Q: The target is a FeoA domain protein from Eubacteriales: MPISFVTEGKSVKIKNIQMNEKMGKKIKEMGFNIGADVEVVKNDGASLILGIQGSRVAISRGMAQKIIVE

The starting nanobody is: QGQLVESGGGLVQPGGSLRLSCADAGDLFSTFAMAWYRQAPGKERELVARITSGGSTYYADFVKGRFTISRDNAKSTLYLQMNSLKPEDTAMYYCARIVDADPDDSMEYWGQGTRVTVSA

Predicted complex (target, then binder):
Amino acid sequence: MPISFVTEGKSVKIKNIQMNEKMGKKIKEMGFNIGADVEVVKNDGASLILGIQGSRVAISRGMAQKIIVE
Amino acid sequence: QGQLVESGGGLVQPGGSLRLSCADAGDLFSTFAMAWYRQAPGKERELVARITSGGSTYYADFVKGRFTISRDNAKSTLYLQMNSLKPEDTAMYYCARIVDADPDDSMEYWGQGTRVTVSA
């Protein structure tokens, strides 16, 4: 399911990234790799704050819908 | 990993100067817009300065004239020169990569921060 649907406080694993190659390479530098663990720190419906590899990432809902988790 | 590592924070007296550095361990530094944010205790994180991949700069009104953002793409490093520091500048300072896909799609990746304390 898209990470945008994950409840605050939950951790999930990245299954797939539905972005073009250029954008996919950029976000992989931020730790968004298949199988990586991601914590949803905040989800206000318009944006998310994620915890990944000890760093924080702010992401819009639209971009979060392209990150598929399990 | 492509982590961002801030350094150069510390304790300084009012009127003093600090130079913050942010090393980007990734391979794509030159393709990102970069920013400095800060967060004082009990306050929300706020933008300090932003620089595009092409070098164009923007400053928040409260820091204009005192701080200078710059980047060195050859060294994959972002800088913030902070002059005429005031006690209200006391905060954790964060380096950020910025990715904007379109007006509604964005991502900002933050480093761990470096602490700046300005005390009399």

With each chain numbered sequentially, how does the binder sit?

A: All structures and binding effects here are model predictions, not experimental findings. The binder's S106, E108 and W110 pair backbone to backbone with a target strand at S60, A58 and R56. Binder M107 nestles among target I27, M30, F32, V57, I59 and M63, while CDR1 rests against the target helix bearing K26 and E29.

Q: What does G26→R/T31→Q do? G26 grazes target E29, and T31 grazes target K26.

A: Predicted affinity falls sharply, and no reliable pose emerges. Larger side chains may crowd the helix, though neither swap is isolated.

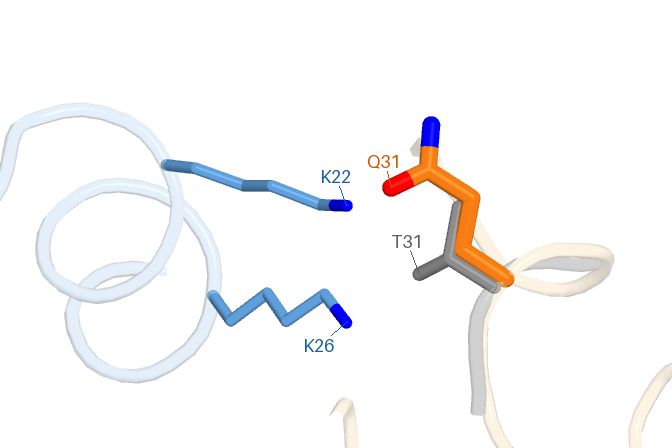
T31→Q, laid onto the earlier pose near target K22 and K26, with the old side chain gray, the new orange and target residues blue. Each close-up shows one of several predicted models, with close polar atoms joined by dashes; the text counts only contacts that most of the models share.

Q: And V99→A/E108→Q? V99 touches target M23, and E108 pairs with target A58.

A: This variant badly underperforms in silico and cannot be placed confidently. Alanine may leave a hydrophobic gap, but glutamine could also contribute.

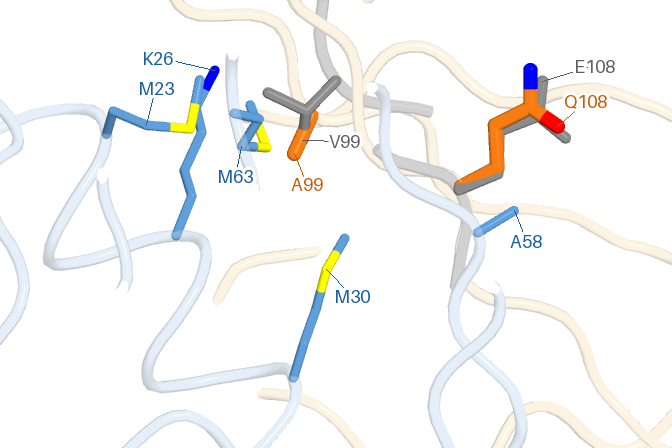
V99→A/E108→Q with target M23, K26, M30, A58 and M63.

Q: What about T31→S/E108→D, again beside target K26 and A58?

A: It is a large predicted loss, with no dependable pose. E108 bonds through its backbone, so the contacts offer no clear explanation.

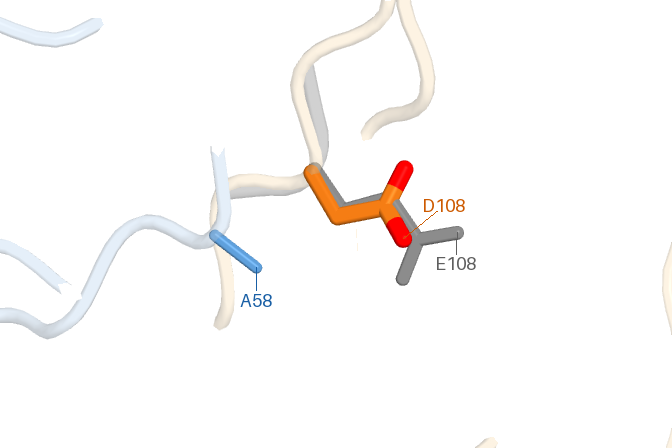
E108→D beside target A58.

Q: In Y58→N/V99→I, binder Y58 has no lasting contact and V99 meets target M23. What happens?

A: Predicted affinity rises, and this becomes the parent sequence. I99 reaches target M23, K26 and M30, and binder D104 gains a backbone bond with target M63. Isoleucine's extra carbon plausibly fills space along the helix, although both swaps arrive together.

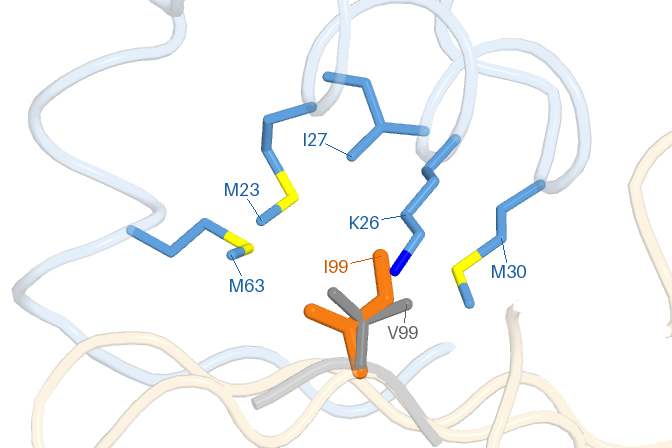
V99→I among target M23, K26, I27, M30 and M63.

Q: How does G26→Y/F32→E/S106→M fare? G26 skims target E29, binder F32 leans on target K26 and M30, and S106 bonds to target S60.

A: Predicted affinity is far lower, and the pose is unresolved. Putting a charge against target M30 is one possible cause.

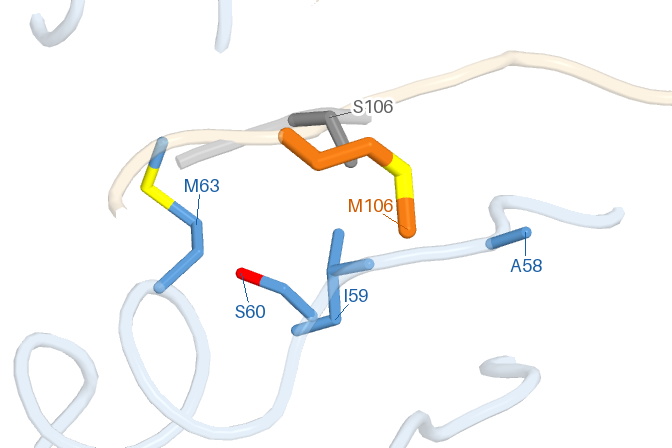
S106→M with target A58, I59, S60 and M63.

Q: And L28→K/D104→Y? L28 lies across target K25, K26 and E29, and D104's backbone bonds to target S60 and M63.

A: The pair is expected to hurt. K28 touches only target E29, Y104 keeps only the S60 bond, and binder G2 loses a backbone bond to E29. Lysine probably sits poorly beside two target lysines.

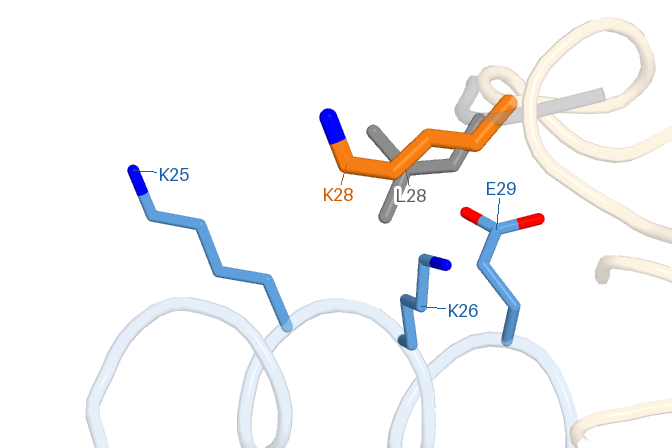
L28→K near target K25, K26 and E29.

Q: What of T31→S/S106→W? Their backbones currently bond to target K26 and S60, respectively.

A: Predicted affinity is higher, and both swaps join the parent sequence. Those bonds persist, while W106 spreads over target S47, A58, I59 and S60. The broad ring covering the strand is the likely reason.

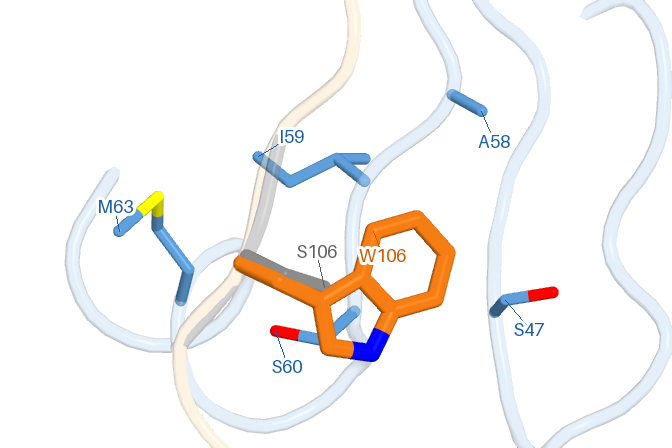
S106→W with target S47, A58, I59, S60 and M63.

Q: L28→P/W106→V changes that ring and the leucine against target K25 and E29. What follows?

A: A steep predicted loss, without a trustworthy pose. Proline may distort CDR1, and valine probably covers much less of the strand.

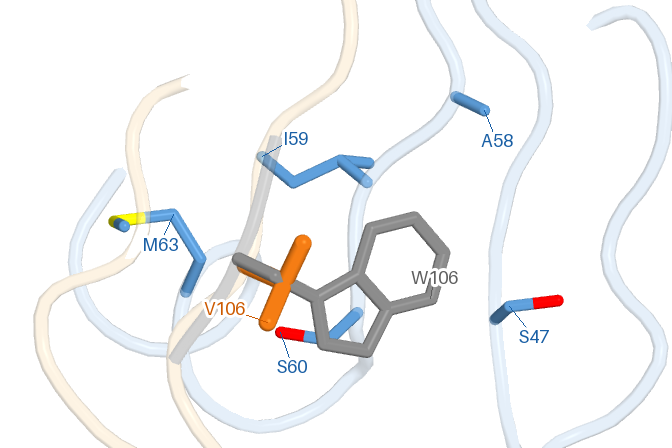
W106→V with target S47, A58, I59, S60 and M63.

Q: And T52→S/S53→T, in CDR2, where neither residue steadily contacts the target?

A: Predicted affinity is essentially unchanged, so the parent sequence stays. Neither replacement engages the target, which probably explains it.

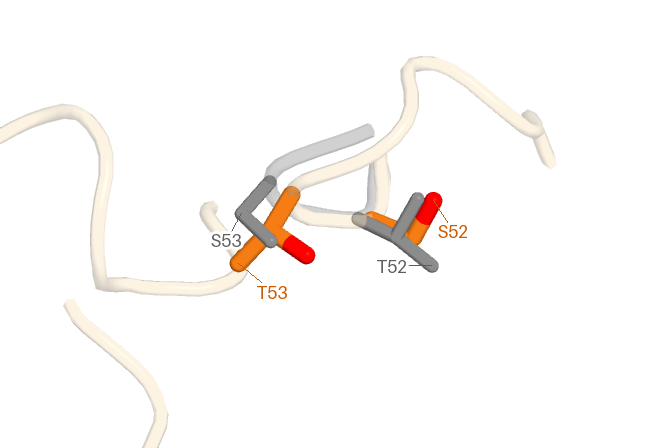
T52→S/S53→T, with no target residue near enough to draw.

Q: What about D105→V/W106→Y? D105 forms a salt bridge with target K66 and bonds to target M63's backbone, while W106 covers the strand.

A: It underperforms in silico. V105 touches target M63 but makes neither polar link, and Y106 no longer reaches target S47 or A58. Either loss could matter.

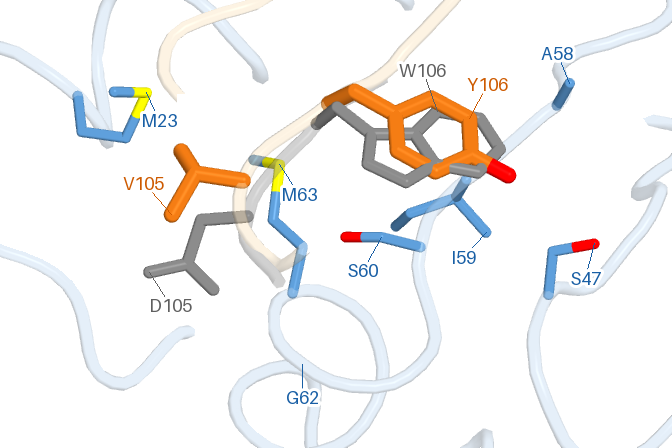
D105→V/W106→Y with target residues including S47, A58, S60 and M63.

Q: Suppose the swaps are R97→W/W106→Y? Alongside W106's strand contacts, R97 bonds to target E29's backbone and rests on target M30.

A: Predicted affinity falls a long way. W97 contacts target K26, I27 and M30 without the E29 bond, and Y106 again covers less. Binder L28 loses target E29, while binder D24 and D27 gain salt bridges to target K26 and K25. This suggests the bulky W97 displaces CDR1.

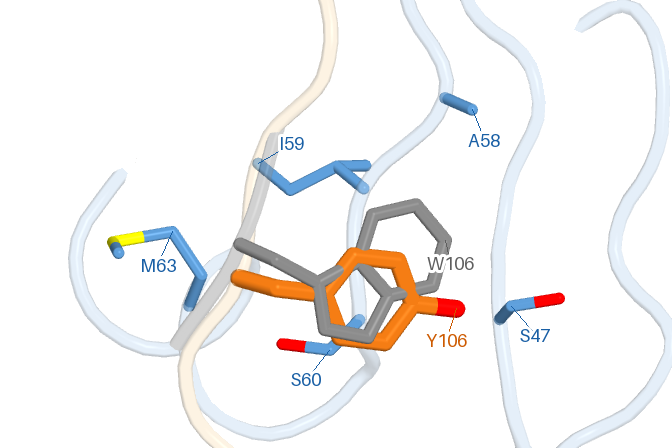
W106→Y with target S47, A58, I59, S60 and M63.

Q: How about S31→E/S53→T/D102→G? Only S31 has a steady contact, a backbone bond to target K26.

A: It outperforms in silico and becomes the parent sequence. E31 keeps that bond, and T53 and G102 make no stable contact. Binder D104 gains a bond to target G62, binder D105 trades its bond to target M63 for one to S60, and binder D24 no longer sits close to the like-charged target E29. Glycine may let CDR3 settle differently, but no swap can take sole credit.

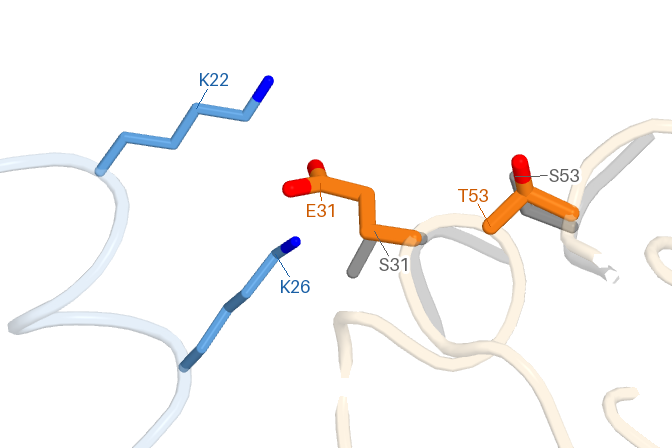
S31→E/S53→T with target K22 and K26.

Q: And R97→V/Y109→A? R97 meets target E29 and M30, while Y109 lies against target M30, S55 and V57, hydrogen bonding to S55.

A: This is expected to hurt greatly. V97 merely brushes target K26, and A109 retains only target M30. Binder E31, F32 and M107 also lose contacts, so the smaller side chains seem to loosen the surrounding interface.

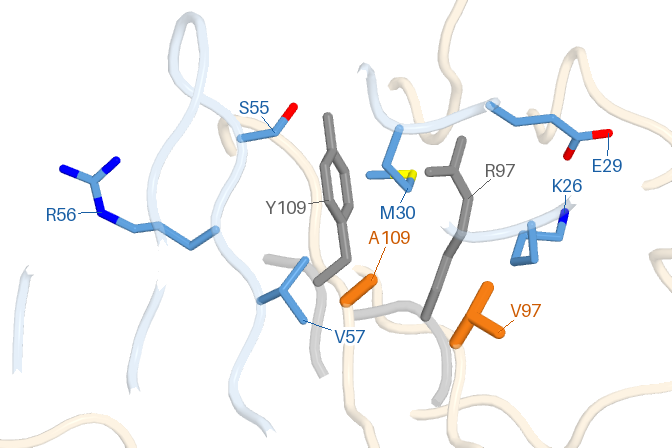
R97→V/Y109→A with target K26, E29, M30, S55, R56 and V57.

Q: What does G26→A/F32→Y do? G26 grazes target E29, and binder F32 contacts target K26 and M30.

A: Predicted affinity holds about level, and the swaps are not kept. A26 still grazes target E29, Y32 keeps its packing and adds a hydrogen bond to E29, and binder E31 exchanges its backbone bond to target K26 for a salt bridge. Such polar links may barely repay the cost of shedding water.

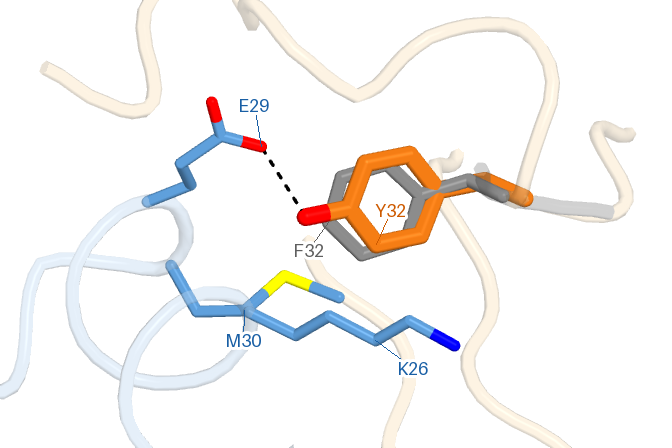
F32→Y with target K26, E29 and M30.

Q: And R97→K/Y109→L, where both old residues touch target M30 and bond to target E29 and S55, respectively?

A: It performs about equally in silico, leaving the parent sequence in place. K97 keeps target M30 and forms a salt bridge with target E29. L109 still covers target M30, S55 and V57, suggesting that packing matters more here than tyrosine's hydrogen bond.

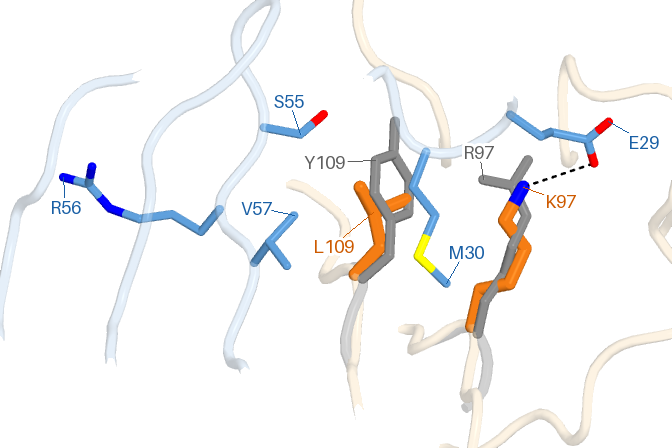
R97→K/Y109→L with target E29, M30, S55, R56 and V57.

Q: What about L28→H/R97→V? L28 spans target K25, K26 and E29, and R97 meets target E29 and M30.

A: Predicted affinity is much lower. H28 only skims target K26 and E29, V97 keeps just target M30, and binder D27, E31 and F32 each lose a helix contact. Together the swaps appear to unseat CDR1.

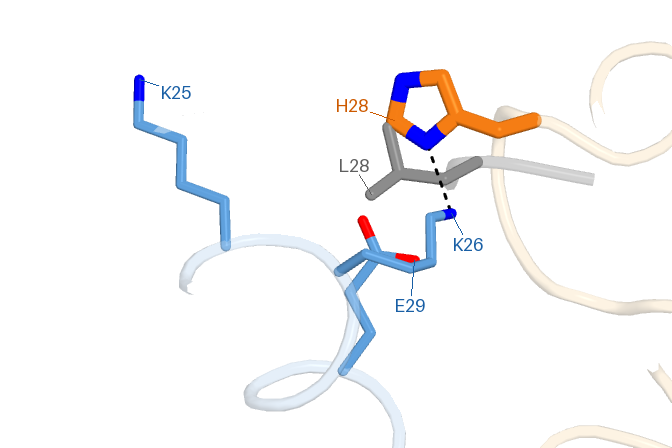
L28→H near target K25, K26 and E29.

Q: Which design comes out best overall?

A: The one carrying T31→E/S53→T/Y58→N/V99→I/D102→G/S106→W, with a confidently modelled interface and far higher predicted affinity than the start: QGQLVESGGGLVQPGGSLRLSCADAGDLFSEFAMAWYRQAPGKERELVARITTGGSTNYADFVKGRFTISRDNAKSTLYLQMNSLKPEDTAMYYCARIIDAGPDDWMEYWGQGTRVTVSA

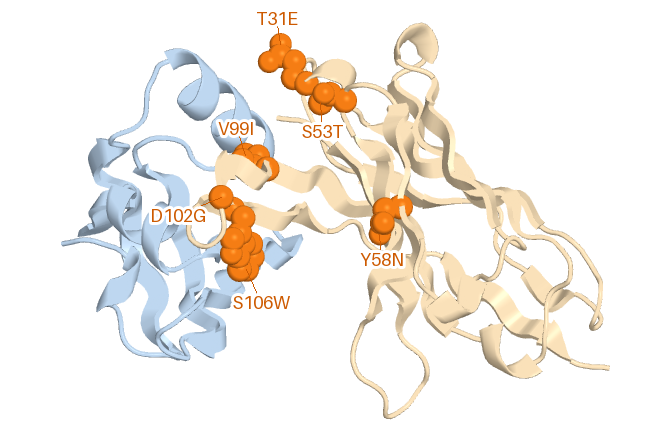
The final complex, with the target pale blue, the binder pale orange and side chains that differ from the start as orange spheres.

Q: So what does this target want from a binder?

A: The predictions favor backbone pairing from binder positions 106, 108 and 110 to the target strand, backed by hydrophobic bulk: tryptophan at 106, methionine at 107, isoleucine at 99, and tyrosine or perhaps leucine at 109. Against the helix, they favor leucine at 28, an aromatic ring at 32 and a long, positively charged side chain at 97. They also favor keeping binder D105 opposite target K66.

They disfavor variants that shrink the packing at 99 or 106, put alanine at 109, place valine or tryptophan at 97, add charge at 32 or large side chains at 26, or replace L28 or E108. Those swaps all come in combination, so each individual warning is an inference.